The target is the tail assembly chaperone from Weaselvirus.

Target sequence: MIKVSEVAEEVRRLAKASPYFQYEAPGDSCKYLEEKDGERVGSCIVGQALVNLGLDKDTISKYEYESAYAVLQETCEVDSMTLLEWVDFVQDEQDAGRPWENCVFLADIKRSEDEY

Starting binder sequence: DEDLTIEELEEKIEKLANAIVEAGDFMAYQYKQNGMSDEEEEEYEELKEMAYEQLKILKAKLKKKAKKEKQ

The two are predicted to dock like this:
């Protein structure tokens, strides 16, 4: 079973690989999957992370209108509530159009405040 | 410097974090509109790493001061 800590690590890796990328959410929230050349692929940063970690795409599609918090609670082992909230925060900032490096940076700042 | 209050450290951290976000927003905009040379990107990455290191230092000072005053 995929761990939330593994999802967070993959999200960080994706953001580091494309730090200036600004995701264009369709409407008010992201889509986890999109179709490219007849194949379903990860779309938003969380969707890409889940696909890259091997979560079944049919399972992912059941949650297309749910928050990352909800999706991860239902589909992953929650080995850290702090990291669950971290991933959810990254998704929120991504959906607001922030560059991915800023999404991760702001999420890191918020997490360190909780440890203060 | 070492005499900063918790409030002063928090203010410095907030200002530095905001500057980092603003720089990242600007660089993403610049990249999208004009692209960046390898040299421009490297310069930004160096400045960003310096800012991250300073932020780490400030947060460590805050943590030590907060722990000391809590006890």
């Amino acid at each position: 079973m995929i761990k939330v800590s593994e999802v967070a690590e993959e999200v960080r890796r994706l953001a580091k690989a494309s730090p200036y990328f600004q995701y264009e959410a369709p409407g008010d929230s992201c889509k986890y999957l999109e179709e490219k050349d007849g194949e379903r692929v990860g779309s938003c940063i969380v969707g890409q992370a889940l696909v890259n970690l091997g979560l079944d795409k049919d399972t992912i599609s059941k949650y297309e209108y749910e928050s990352a918090y909800a999706v991860l609670q239902e589909t992953c082992e929650v080995d850290s509530m702090t990291l669950l909230e971290w991933v959810d925060f990254v998704q929120d900032e991504q959906d607001a159009g922030r560059p991915w490096e800023n999404c991760v940076f702001l999420a890191d700042i918020k997490r360190s405040e909780d440890e203060y | 410097d070492e005499d900063l209050t918790i409030e002063e450290l928090e203010e410095k951290i907030e200002k530095l974090a905001n500057a980092i976000v603003e720089a990242g927003d600007f660089m993403a905009y610049q990249y999208k509109q004009n692209g960046m040379s390898d040299e421009e990107e490297e310069e930004y990455e160096e400045l960003k790493e310096m800012a991250y290191e300073q932020l780490k230092i400030l947060k460590a000072k805050l943590k030590k001061k907060a722990k000391k005053e809590k006890q």

All structures and binding effects here are computed, and none has been measured.

The first round mutates binder Val21 to Tyr. The valine, in helix 1, rests against target Phe105 and Leu106 and has a backbone hydrogen bond with target Asn102. Predicted affinity after the mutation is greatly reduced, so the starting design remains the incumbent, the best design so far. The variant has no reliable modelled placement, probably because the ring is too large for this spot.

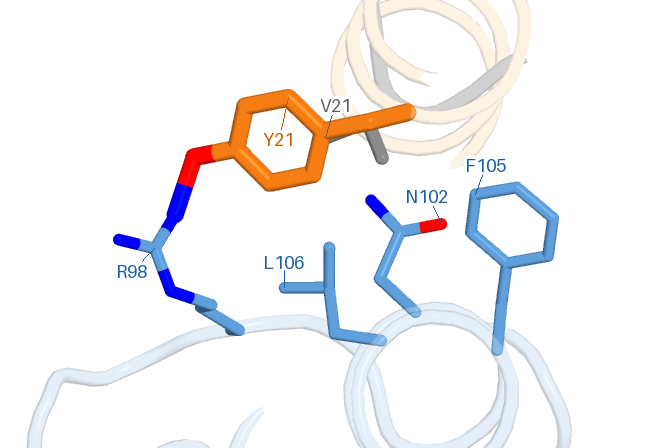
Val21 to Tyr near target Asn102, Phe105 and Leu106, with the old side chain gray, the new one orange and target residues blue. In every panel, a dashed line is a polar contact in that particular model; a bond that most other predictions lack is treated as absent in the text.

Met36 to Ile changes a binder loop residue that lies against target Tyr20. What this does, basically, is boost predicted binding, and the variant becomes the incumbent. Ile36 keeps the contact, while binder Lys48 settles against target Glu101. A stiffer, branched side chain may hold the loop more steadily against the ring.

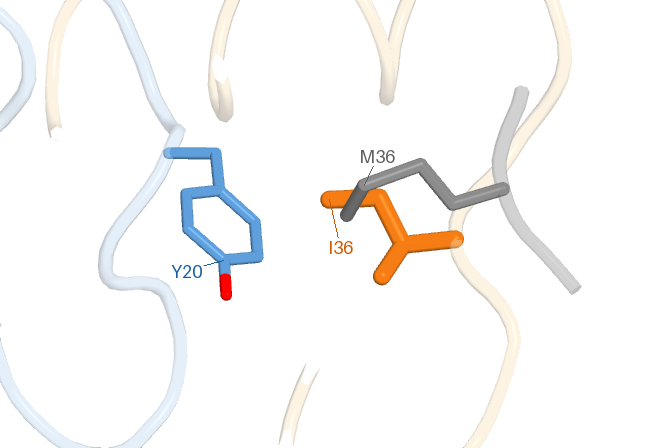
Met36 to Ile beside target Tyr20.

The next round combines Asp25 to Asn, Met27 to Leu, Tyr52 to Asp and Lys59 to Arg. In order, the old residues hydrogen-bond to target Asn102, touch Tyr20, cover Phe105, and graze Ile109, Ser112 and Glu113. With these mutations, the binder is predicted to bind far less avidly, and the incumbent stays. No dependable complex emerges. A charge beside hydrophobic Phe105 makes Asp52 a suspect, though it is not tested alone.

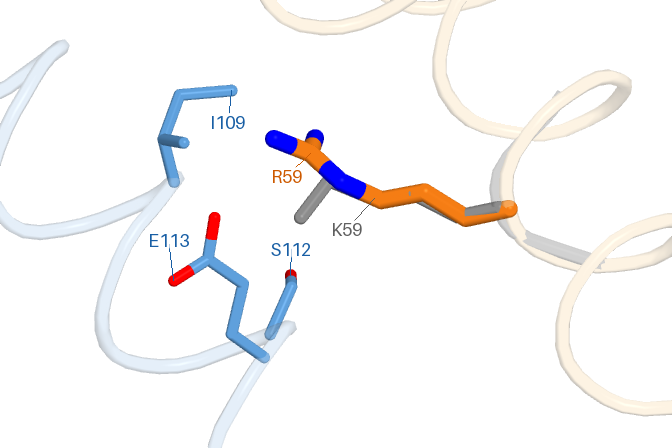
Lys59 to Arg, overlaid on the earlier pose, near target Ile109, Ser112 and Glu113.

Ala17 to Val comes with Glu41 to Asp. Ala17, in helix 1, touches target Phe105, and Glu41, in helix 2, only brushes target Tyr20. Computed affinity improves, and both mutations are kept. Val17 reaches Ile109 as well as Phe105, perhaps filling the hydrophobic patch better, and Asp41 hydrogen-bonds to Tyr20. Binder Tyr52 also replaces Tyr44 as hydrogen-bond partner to target Glu101. Neither mutation can be credited from this round alone.

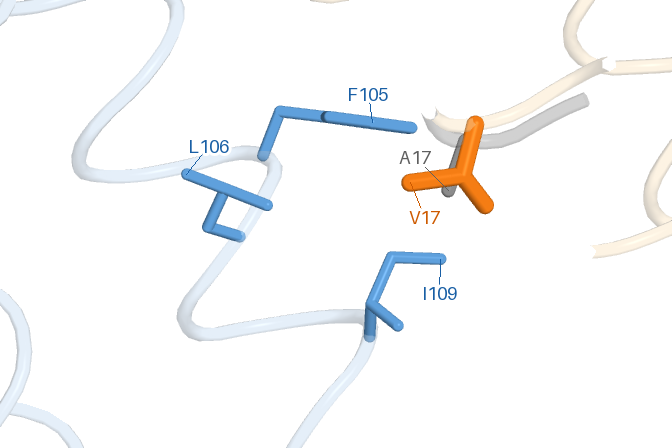
Ala17 to Val near target Phe105, Leu106 and Ile109.

Asp25 to Asn is now tried by itself, at the binder's hydrogen bond to target Asn102. It basically leaves predicted binding as it was, and Asp25 stays. Asn25 makes the same bond, so the charge seems dispensable, and this mutation alone is unlikely to explain the loss in round three.

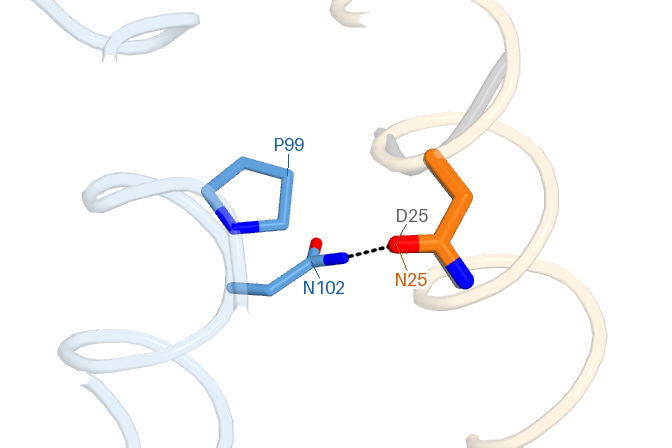
Asp25 to Asn near target Pro99 and Asn102.

Asp41 to Glu reverses the mutation that gave the binder a hydrogen bond to target Tyr20. The model suggests the binder may well bind more avidly, and this is the new incumbent. Glu41 hardly reaches Tyr20, but binder Tyr44 moves off that ring and takes back the bond to target Glu101 from Tyr52. That arrangement may be the better one. The result also points to Val17 as the useful half of the earlier pair.

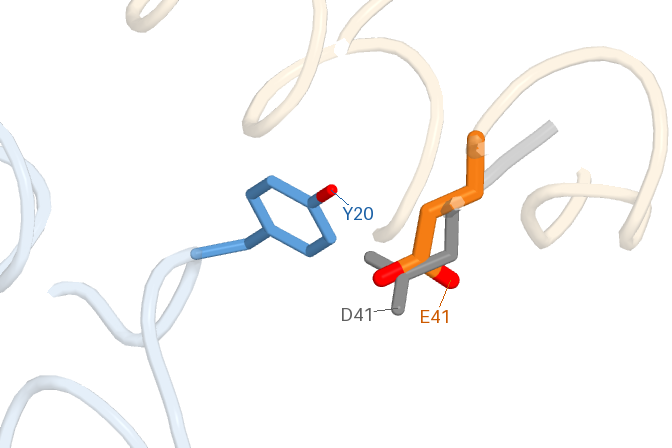
Asp41 to Glu beside target Tyr20.

Met50 to Glu and Lys59 to Gln both fall in helix 2. Met50 has no lasting contact with the target, while Lys59 hydrogen-bonds to target Ser112. Predicted affinity after the pair is improved, and both carry forward. Glu50 stays clear of the target and Gln59 keeps the bond, so the contacts do not explain the gain.

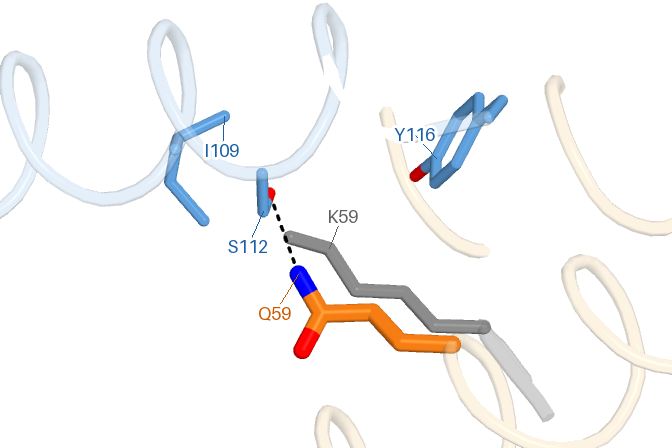
Lys59 to Gln near target Ile109, Ser112 and Tyr116.

Another round brings Tyr31 to Gln, Lys63 to Arg, Ala66 to Ile and Lys68 to Glu. Tyr31 leans on target Tyr20, Lys63 skims target Glu115, and the other two make no consistent contact. Together they boost computed binding and join the incumbent. Arg63 and Ile66 now lie against target Tyr116, Gln31 keeps the Tyr20 contact, and binder Tyr44 regains its own. Fuller burial of Tyr116 is a plausible reason, although no mutation is isolated.

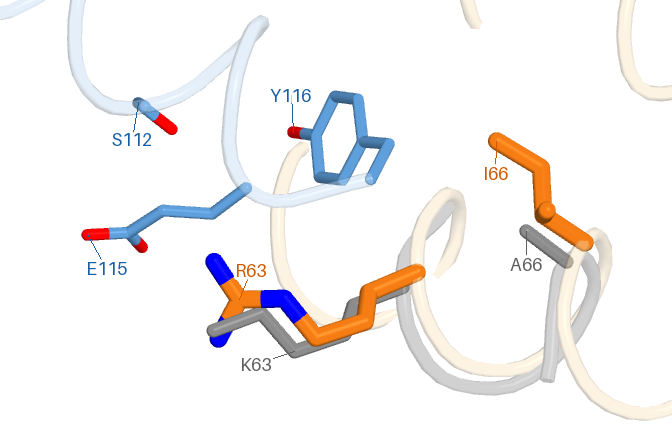
Lys63 to Arg and Ala66 to Ile near target Ser112, Glu115 and Tyr116.

Val21 to Asn, Gly24 to Glu, Tyr44 to Asn and Gln59 to Leu follow. Val21 sits against target Asn102, Phe105 and Leu106, and Gly24 lightly touches Pro99 and Asn102. Tyr44 spans target Tyr20 and Glu101, and Gln59 bonds to Ser112. This binder is expected to bind much less avidly and is dropped. Its placement is uncertain. Lost hydrophobic contact at 21, crowding at 24 or lost hydrogen bonds at 44 and 59 could each contribute.

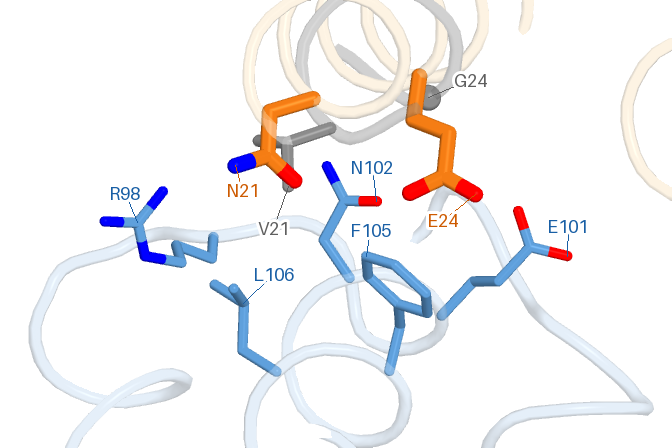
Val21 to Asn and Gly24 to Glu, overlaid on the earlier pose, near target Glu101, Asn102, Phe105 and Leu106.

Glu41 to Gln is paired with Lys48 to Phe. Glu41 is at the fringe of target Tyr20, and Lys48 forms a salt bridge with target Glu101. Predicted affinity is sharply reduced, so neither is kept. Gln41 stays at the fringe, while Phe48 contacts target Phe105 instead of Glu101. The missing salt bridge is the likelier cause, though Gln41 cannot be cleared.

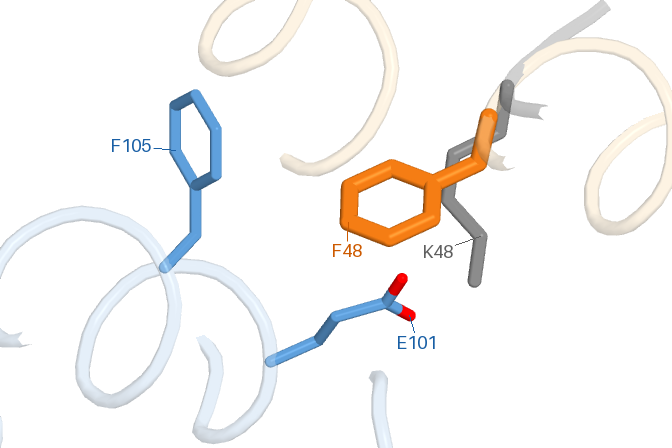
Lys48 to Phe near target Glu101 and Phe105.

Ile36 to Met and Leu62 to Asp alter residues resting on target Tyr20 and Tyr116, respectively. What they do is cut modelled binding severely, and the incumbent stands. Met36 still touches Tyr20, but Asp62 and binder Ile66 both lose Tyr116. A carboxylate probably suits that ring poorly, and the return to methionine also undoes an earlier gain.

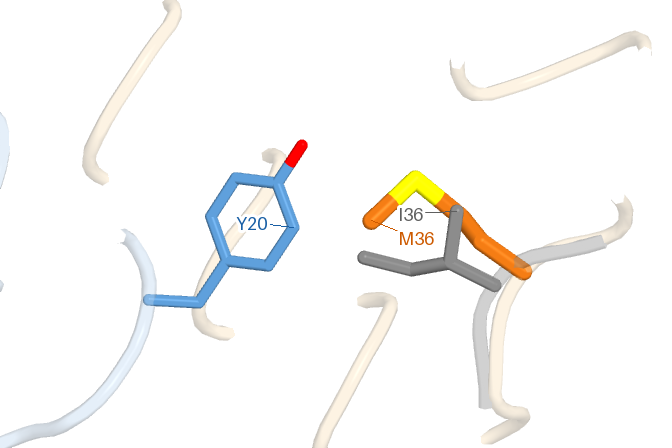
Ile36 to Met beside target Tyr20.

Next come Tyr44 to His and Lys70 to Arg. Tyr44 touches target Tyr20 and hydrogen-bonds to Glu101, while Lys70 just reaches target Tyr116. By prediction, the binder may well bind much as before, and the incumbent is retained. His44 fills both of the tyrosine's roles, as a polar ring plausibly can. Arg70 bonds to the backbone of Tyr116, with no evident net benefit.

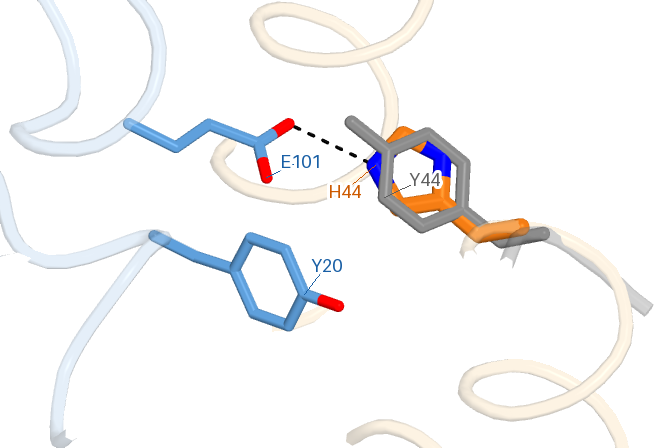
Tyr44 to His near target Tyr20 and Glu101.

Val17 to Leu, Ala28 to Asp, Glu45 to Arg and Tyr52 to Trp make up another round. Val17 and Tyr52 flank target Phe105, Ala28 nestles among target Tyr20, Gln22 and Pro99, and Glu45 sits near the like charge of Glu101. Computed affinity falls steeply, and all are discarded. The model finds no convincing fit. Extra bulk around Phe105 or a buried charge at 28 may outweigh any relief of repulsion at 45.

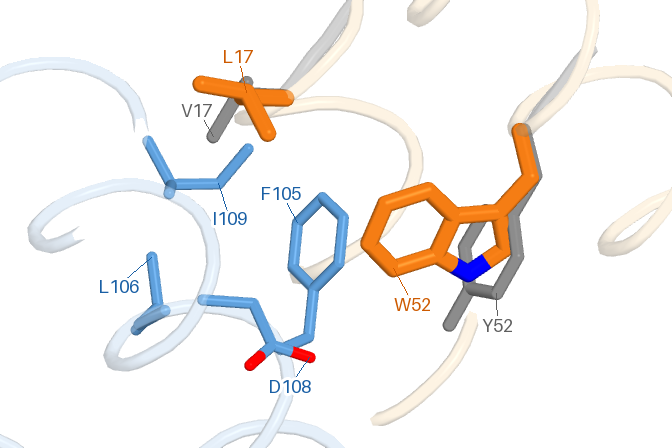
Val17 to Leu and Tyr52 to Trp, overlaid on the earlier pose, near target Phe105, Leu106, Asp108 and Ile109.

Ile20 to Lys and Gly24 to Arg put positive charges into binder helix 1. Ile20 lies on target Phe105, and Gly24 is close to target Pro99 and Asn102. The effect is a large drop in predicted binding, leaving the incumbent in place. The complex cannot be modelled with confidence. Lysine likely covers Phe105 poorly, and position 24 may lack room, although both of its replacements come with other mutations.

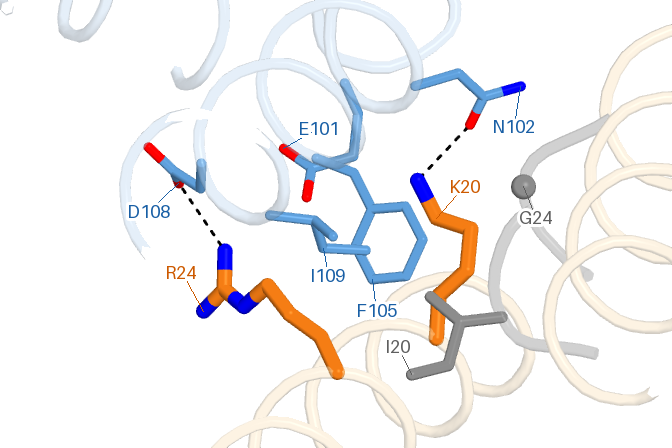
Ile20 to Lys and Gly24 to Arg near target Glu101, Asn102, Phe105, Asp108 and Ile109.

Ala51 to Ser changes a helix 2 residue that makes no regular contact with the target. The binder is expected to bind about as before, and Ala51 stays. Ser51 also remains outside the interface, which probably explains why it matters little.

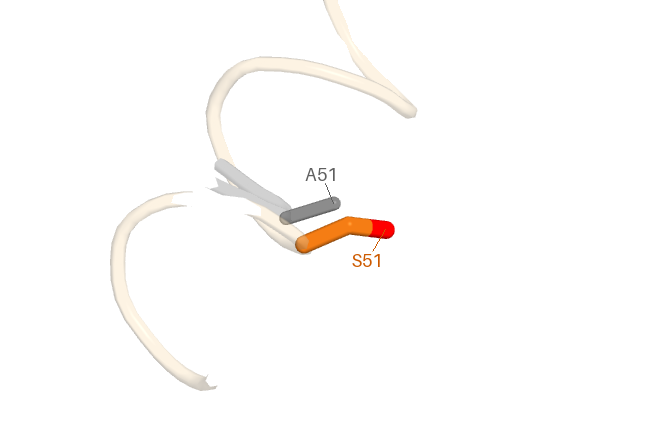
Ala51 to Ser, with no target residue near enough to draw.

Glu41 to Trp places a large ring where the binder only brushes target Tyr20. Predicted affinity is greatly reduced, and Glu41 is retained. Trp41 lies against target Pro19 and Tyr20, so the added contact does not account for the result. Of the residues tried here, glutamate appears to suit best, for reasons that remain unclear.

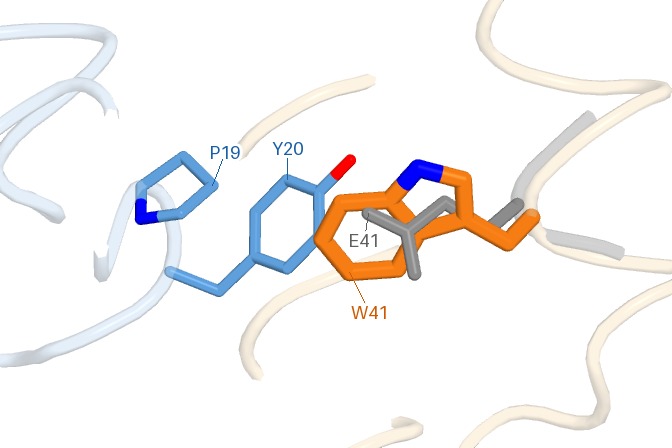
Glu41 to Trp near target Pro19 and Tyr20.

Gln31 to His swaps a helix 1 residue that leans on target Tyr20. It basically leaves computed binding unchanged, so the incumbent keeps Gln31. His31 holds the same contact, while binder Tyr44 slips off Tyr20. This position seems to accept several side chains.

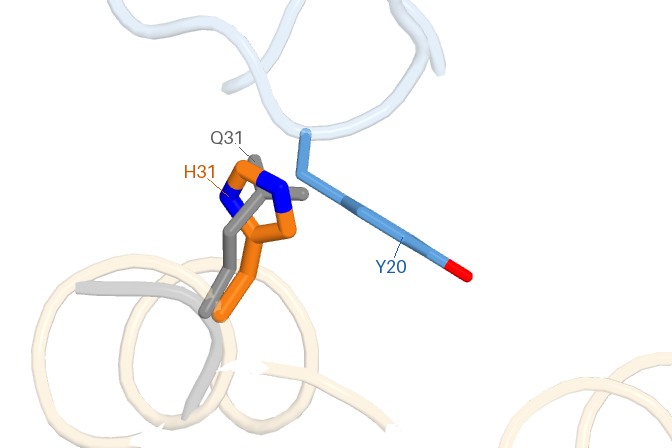
Gln31 to His beside target Tyr20.

The best design is the incumbent from round eight, with a confidently modelled interface and predicted binding far better than the start's. It carries Ala17 to Val, Tyr31 to Gln, Met36 to Ile, Met50 to Glu, Lys59 to Gln, Lys63 to Arg, Ala66 to Ile and Lys68 to Glu.

Final binder sequence: DEDLTIEELEEKIEKLVNAIVEAGDFMAYQQKQNGISDEEEEEYEELKEEAYEQLKILQAKLRKKIKEEKQ

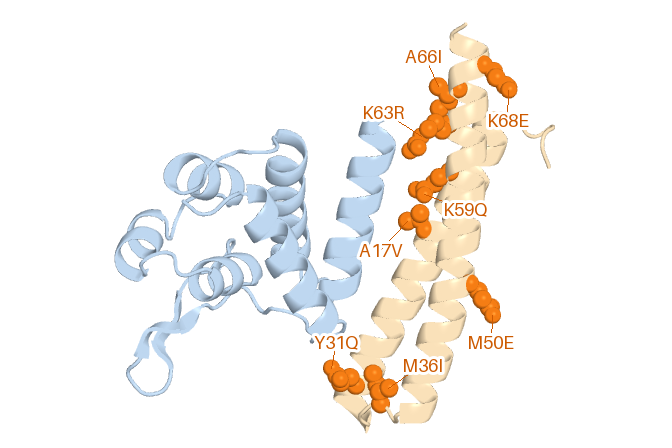
The final complex, with the target pale blue, the binder pale orange and side chains that differ from the start as orange spheres.

The predictions favor a close hydrophobic fit around target Phe105, Leu106 and Ile109, supplied by binder Val17, Ile20, Val21, Tyr52 and Leu55. They also favor covering target Tyr20 with a branched Ile36 and a small Ala28, alongside Met27 and Gln31, and covering target Tyr116 with Leu62, Arg63 and Ile66. On the polar side, the favored binders offer target Glu101 a positive charge at 48 and a hydrogen-bonding ring at 44, Asn102 an Asp or Asn at 25, and Ser112 a partner such as Gln59.

The clearest things to avoid are Tyr at binder position 21 and Trp at 41, where Glu is favored. Evidence from combined mutations also argues, less firmly, against replacing Gly24 with long side chains, losing the Lys48 salt bridge, or putting charges at 20, 28, 52 and 62.